Binder substitutions at the surface of an Actinomycetes glutaredoxin

A tryptophan on a loop is the most distinctive residue of this site on the target, a glutaredoxin from Actinomycetes. The site also offers a histidine, a cysteine, and several aliphatic and charged side chains to a 94-residue minibinder.

Target sequence: MPESAGTGRAVTLLVRERCHLCDVALAEVREVCGELGVPWSTEDVDADPEQRAEYGDRVPVILVDGVEHGYWKVEPDRLRAALTR

Starting binder: SNYKRFDNVTERDIREFLEYAIRLIGGENGRKLAEIEEKFVEFMLYIVELYDERYLDEPEENIAGFSKENGVSNRAAREVGKAFKEMLKRKLAQ

A model of the two together, with the target as the first chain:
């Protein structure tokens, strides 16, 4: 049987307006996901009160398939491993 | 960009700042900050590397947020963030 492979894989980066740390994280996500062909997107944490309450103090947050993978700094090797398993 | 960076902030400066911050907030909050010393030093160095003179409020907020995520009270975390911003301001003036 095939191993689970990336057709449902997606990265979401939770960000805030005027956030330099978010810009840095975005560049890293774009590079890793572009290399691997994984779709990615951003969401404004402040547009959803539930997201703001849960994630607002640690933006940027990296979600892989909706599950928290990390925050503040993208770790490229760790992200690659999560996306290729 | 011609913006002045924090190139004159060294690891020694960061460690001295952290020792000051631990004493500033004291008590259990100070102990919690001390427990994560190396993690905090790494984070502060990362922030210093990424920002320049345009961004004094963001580093302040980042340091306060980092402190809160590691168990420091809201009030103490804000004091640490404010102190970090003042250290950065002094470095820009040099």
């Amino acid at each position: 049987m095939p191993e689970s492979a990336g057709t449902g894989r997606a990265v979401t980066l939770l960000v805030r307006e005027r956030c330099h740390l978010c810009d840095v994280a975005l560049a890293e996500v774009r590079e890793v996901c572009g290399e691997l062909g994984v779709p990615w997107s951003t969401e404004d944490v402040d547009a959803d009160p539930e997201q703001r309450a849960e994630y607002g103090d640690r933006v940027p947050v990296i979600l892989v398939d909706g599950v928290e993978h990390g925050y503040w700094k993208v770790e490229p090797d760790r992200l690659r491993a999560a996306l290729t398993r | 960009s011609n913006y002045k960076r924090f190139d004159n902030v060294t690891e020694r400066d960061i460690r001295e700042f952290l020792e000051y911050a631990i004493r500033l907030i004291g008590g259990e909050n100070g102990r919690k900050l001390a427990e994560i010393e190396e993690k905090f030093v790494e984070f502060m160095l990362y922030i210093v590397e990424l920002y320049d003179e345009r961004y004094l409020d963001e580093p302040e907020e980042n340091i306060a947020g980092f402190s809160k995520e590691n168990g420091v009270s809201n009030r103490a975390a804000r004091e640490v963030g404010k102190a970090f911003k003042e250290m950065l301001k002094r470095k820009l003036a040099q």

All structures and binding effects described here come from computation, not experiment. Each round alters the baseline, meaning the best binder so far, and is judged against it.

1. Binder Tyr46, in helix 2, rests against target Leu21 and Lys73. True or false: p.Tyr46Phe changes binding very little? Prediction: True, and the baseline stands. Phenylalanine keeps both contacts, suggesting that the hydroxyl adds little.

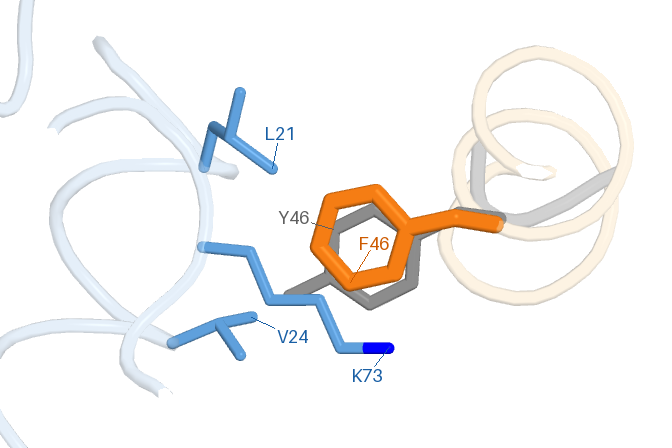
The p.Tyr46Phe site with target Leu21, Val24 and Lys73, showing the old side chain in gray, the new in orange and target residues in blue. The close-ups each come from a single predicted structure, whose polar contacts are dashed; the text follows the consensus of the predictions, so the two can differ.

2. Binder Glu69, in helix 3, touches target Trp72 and forms a salt bridge with Arg58, but lies near the like-charged Asp57. Does p.Glu69Val disrupt association? Prediction: No, association is promoted, and Val69 joins the baseline. Valine contacts target Asp57 and Trp72, and binder Lys68 also settles against Asp57. Relief from repulsion probably outweighs the lost bridge.

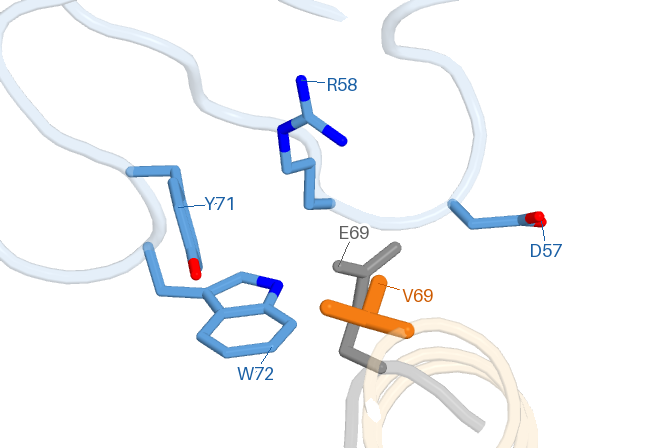
Substitution p.Glu69Val with target Asp57, Arg58 and Trp72.

3. In helix 3, binder Glu58 touches target Cys19 and His20, hydrogen-bonding to the latter's backbone, while binder Val69 meets target Asp57 and Trp72. How do p.Glu58Gln and p.Val69Ser together affect the thermodynamic favourability of binding? Prediction: It goes down. Gln58 bonds to the target backbone at Arg18 and His20 but loses the packing, Ser69 only grazes the target, and binder Tyr51 loses its hydrogen bond. Either substitution could be responsible.

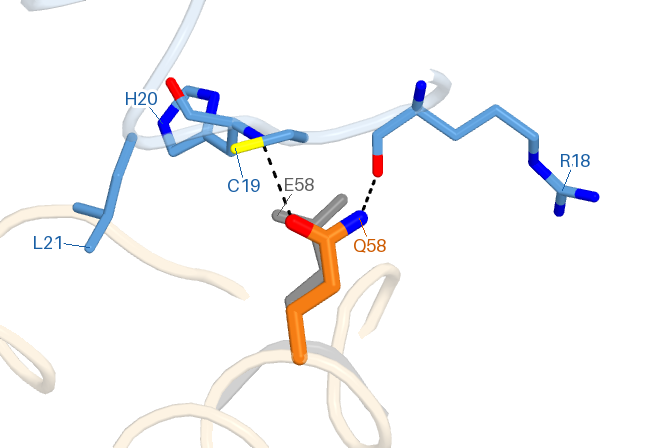
Substitution p.Glu58Gln with target Arg18, Cys19 and His20.

4. Binder Glu58 lies against target Cys19 and bonds to the His20 backbone. Is p.Glu58Tyr a help, a hindrance or neither? Prediction: A major hindrance. The variant cannot be placed reliably on the target, so its contacts are unknown. A bulky ring may not fit where the carboxylate sits.

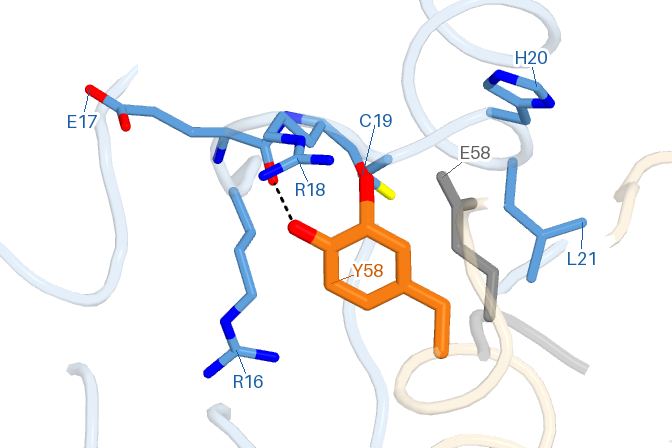
Substitution p.Glu58Tyr with target residues Arg16 through Leu21.

5. Binder Gly65, in helix 3, scarcely reaches target Asp57 and Trp72. How does the p.Gly65Ala variant bind? Prediction: More tightly than the baseline, which it replaces. The added methyl meets target Asp57, plausibly filling a small gap while steadying the helix.

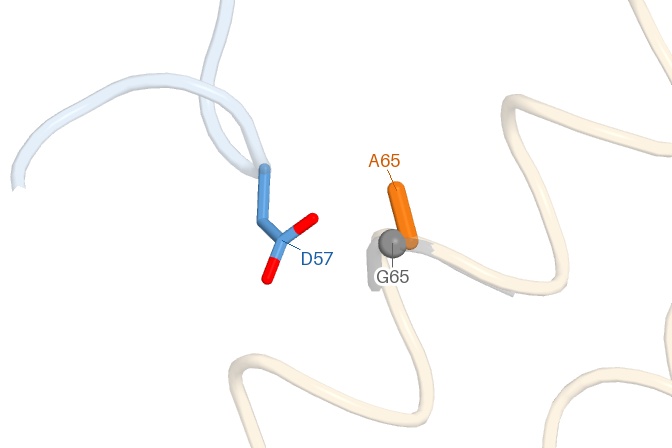
Substitution p.Gly65Ala with target Asp57.

6. Tyr51, on a binder loop, leans on target His20 and Leu21 and hydrogen-bonds to the Leu21 backbone. True or false: p.Tyr51Ser changes binding very little? Prediction: False; binding deteriorates sharply. Serine merely brushes His20, and binder Val69 parts from target Asp57. Losing the ring's broad surface is the likely cause.

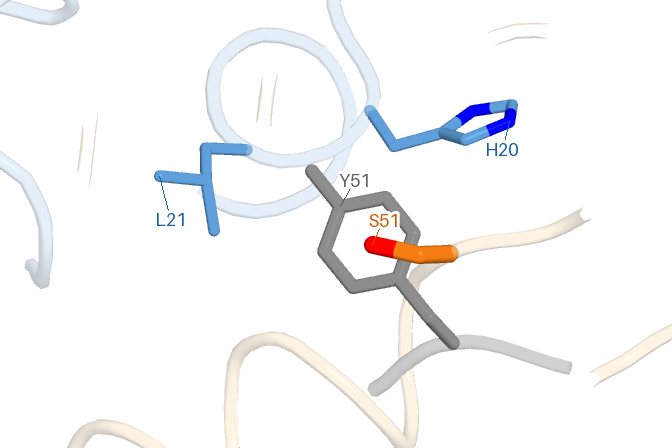
Substitution p.Tyr51Ser with target His20 and Leu21.

7. Binder Phe43 in helix 2 and Phe66 in helix 3 both press against target Trp72. Do p.Phe43Ile and p.Phe66Ile together disrupt association? Prediction: Yes, severely. Both isoleucines still touch Trp72, joined by binder Lys39, but binder Ile47 loses target Leu21. Aromatic rings may suit the indole better, although the two effects cannot be separated here.

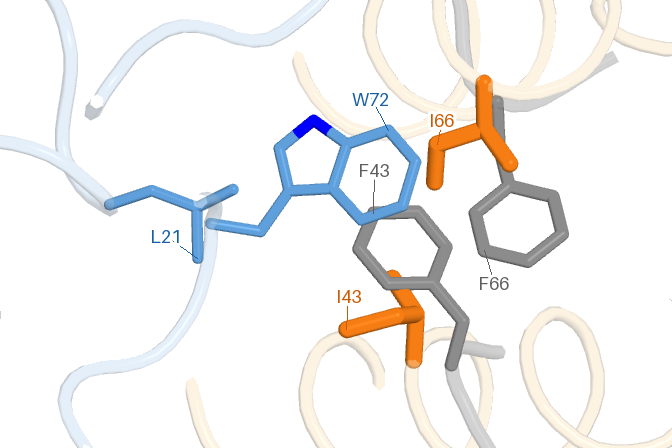
Substitutions p.Phe43Ile and p.Phe66Ile with target Leu21 and Trp72.

8. Binder Leu50, in helix 2, touches target Val24, and its backbone hydrogen-bonds to target His20. How does p.Leu50Met affect the favourability of binding? Prediction: It goes down. Methionine keeps those contacts and adds target Leu21, but binder Tyr51 loses its bond to that residue, and binder Lys68 its salt bridge with target Asp57. The longer chain may displace its neighbours.

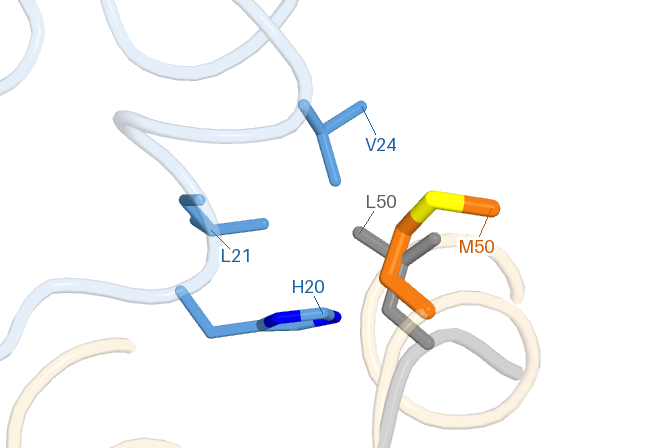
Substitution p.Leu50Met with target His20, Leu21 and Val24.

9. Binder Leu50 contacts target His20 and Val24. What is your verdict on p.Leu50Val: help, hindrance or neither? Prediction: A help, and Val50 is carried forward. Both contacts persist and binder Glu58 gains packing against target His20, although binder Lys68 loses its salt bridge. A compact side chain may let this region sit closer.

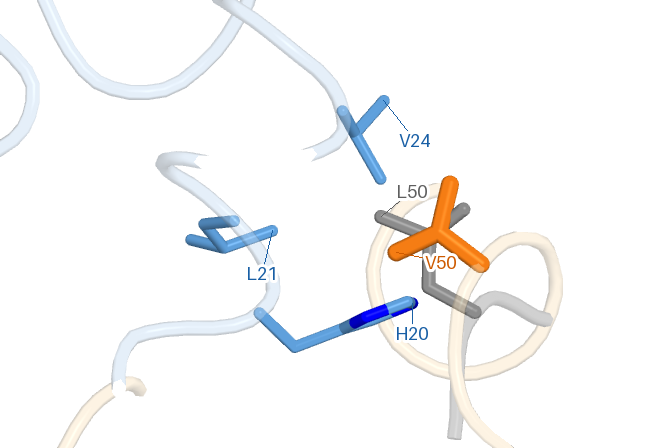
Substitution p.Leu50Val with target His20, Leu21 and Val24.

10. Binder Asn62, in helix 3, only skims target Leu21. How does the p.Asn62Asp variant bind? Prediction: More weakly than the baseline. Aspartate lies against Leu21, while binder Glu58 loses its hold on target Cys19 and His20. The new charge, one helical turn away, may repel Glu58 and is a poor partner for leucine.

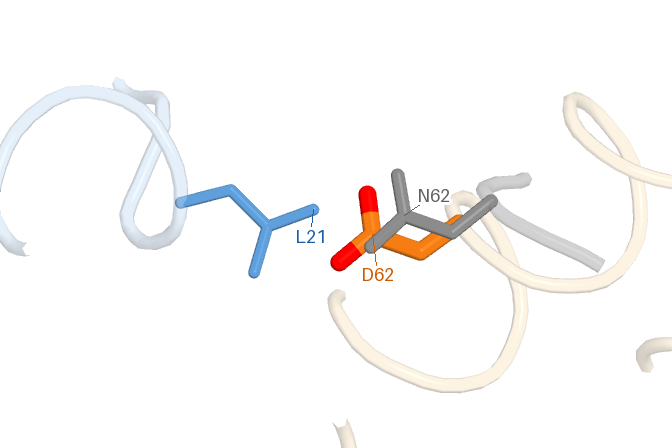
Substitution p.Asn62Asp with target Leu21.

11. Binder Glu58 reaches target Cys19 and His20, including the latter's backbone. True or false: p.Glu58Asn changes binding very little? Prediction: False; binding deteriorates greatly. Asparagine manages only a glancing contact with target Arg18. Shorter and uncharged, it apparently cannot reproduce glutamate's hydrogen bond or packing.

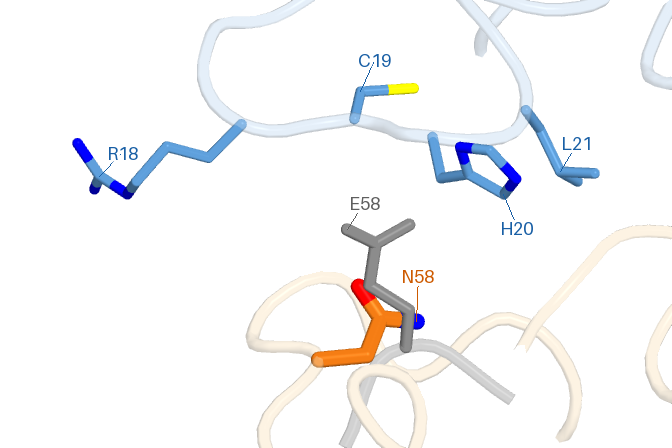
Substitution p.Glu58Asn with target Arg18, Cys19 and His20.

12. In the current baseline, binder Ala65 lightly brushes target Asp57 and Trp72. Does p.Ala65Leu disrupt association? Prediction: Yes, association is disrupted. Leucine presses on Asp57 and binder Phe43 gains target Leu21, but binder Val69 loses target Trp72. The gap seems to accommodate a methyl better than a large branch.

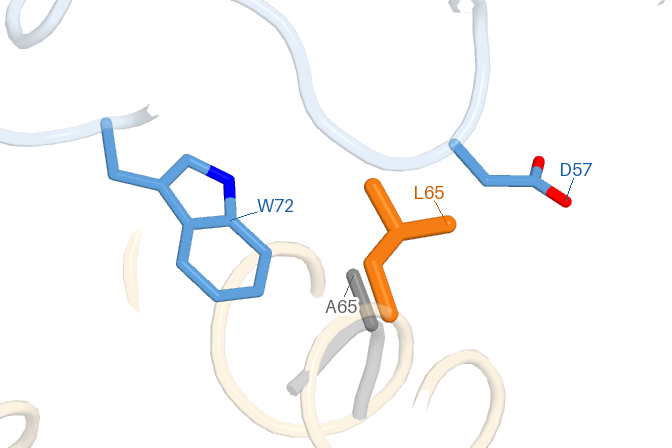
Substitution p.Ala65Leu with target Asp57 and Trp72.

13. Binder Tyr46 touches target Leu21 and Lys73, while binder Asn62 hardly meets that leucine. How is the favourability of binding affected by p.Tyr46Phe with p.Asn62Glu? Prediction: It goes down. Phe46 keeps both contacts, Glu62 rests on Leu21, and binder Glu58 loses packing with target His20. Since p.Tyr46Phe alone is neutral in round 1, albeit on an earlier baseline, the added acid is the likelier cause.

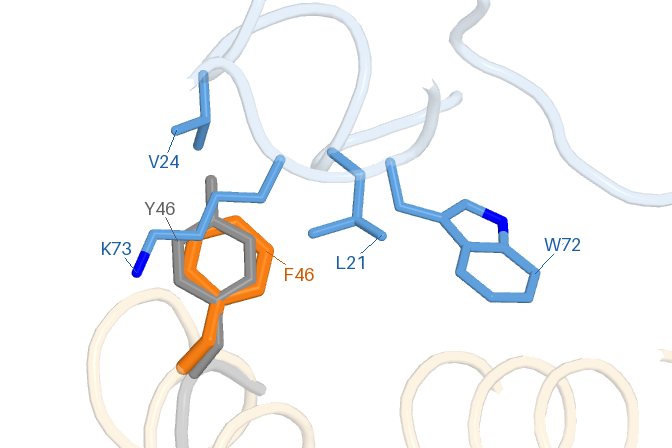
Substitution p.Tyr46Phe with target Leu21, Val24, Trp72 and Lys73.

14. Neither binder Leu18, in helix 1, nor Lys68, in helix 3, now makes steady contact with the target. Are p.Leu18Ala and p.Lys68Arg together a help, a hindrance or neither? Prediction: A help, and both enter the baseline. Arg68 forms a salt bridge with target Asp57, while Ala18 has no lasting contact. Binder Ala65 and Val69 gain packing against target Asp57 and Arg58 respectively, though binder Glu61 nears the like-charged Asp57. The bridge is a plausible explanation, but neither substitution is tested alone.

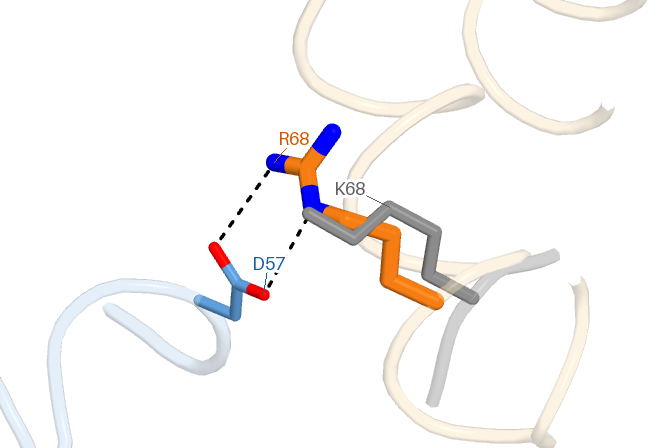
Substitution p.Lys68Arg with target Asp57.

15. Binder Val69 nestles against target Asp57, Arg58 and Trp72. How does the p.Val69Ile variant bind? Prediction: More weakly than the baseline. Isoleucine retains Arg58 and Trp72 but loses Asp57, while binder Phe43 picks up target Leu21. One extra carbon may be enough to spoil the fit.

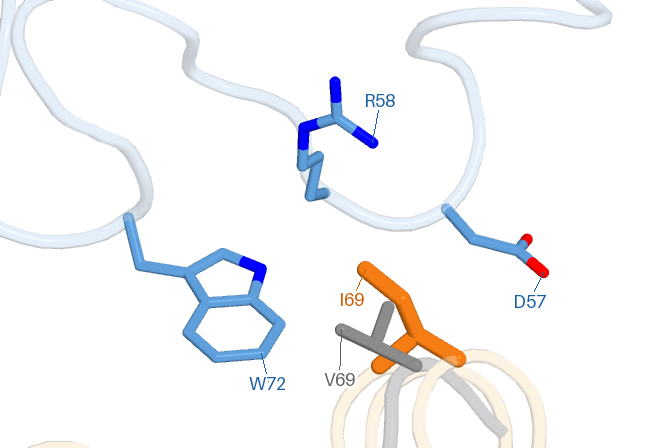
Substitution p.Val69Ile with target Asp57, Arg58 and Trp72.

16. Binder Phe66 lies against target Trp72. True or false: p.Phe66Met changes binding very little? Prediction: False; binding deteriorates. Methionine still touches Trp72, and binder Phe43 gains target Leu21, so the contacts alone do not explain the decline. A rigid ring may match the indole better than a flexible chain.

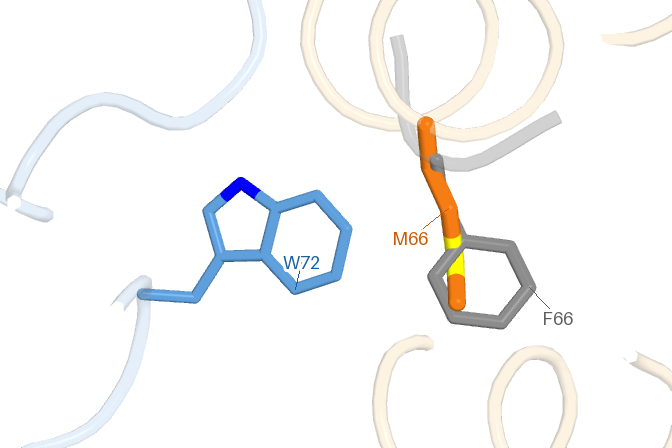
Substitution p.Phe66Met with target Trp72.

17. Binder Tyr51 touches target His20 and Leu21 and bonds to the latter's backbone. Does p.Tyr51His disrupt association? Prediction: No, association is essentially unaffected, and the baseline keeps tyrosine. Histidine retains only the His20 contact. Taken with the serine variant, this suggests that a ring against His20 matters more than the hydrogen bond.

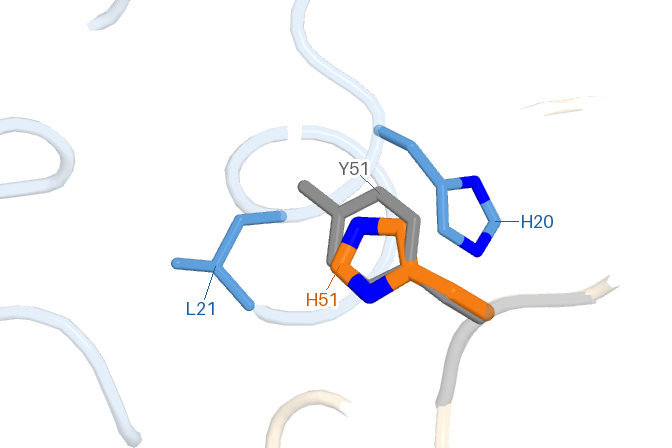
Substitution p.Tyr51His with target His20 and Leu21.

The best design overall is that of round 14, carrying p.Leu18Ala, p.Leu50Val, p.Gly65Ala, p.Lys68Arg and p.Glu69Val. It is predicted to bind far better than the start, and its interface is modelled with confidence.

Final binder: SNYKRFDNVTERDIREFAEYAIRLIGGENGRKLAEIEEKFVEFMLYIVEVYDERYLDEPEENIAAFSRVNGVSNRAAREVGKAFKEMLKRKLAQ

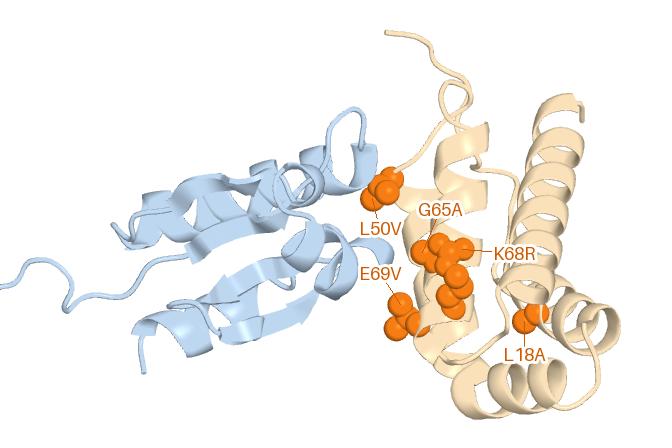
The whole final complex, with the target pale blue, the binder pale orange and side chains that differ from the start as orange spheres.

Around target His20, Leu21 and Val24, the predictions favour a binder with glutamate at 58 to reach the backbone, tyrosine or histidine at 51, and compact valine at 50. Tyrosine and phenylalanine serve about equally at 46, while binder Ile47 and Tyr55 supply contacts whose importance is untested.

Around target Trp72 and Asp57, they favour keeping the binder's phenylalanines at 43 and 66, with alanine at 65 and valine at 69. Arginine at 68 supplies a salt bridge, though its predicted benefit is seen only alongside alanine at 18. They disfavour asparagine or tyrosine at 58, serine at 51, an acid at 62, loss of the ring at 66, and larger side chains at 50, 65 and 69.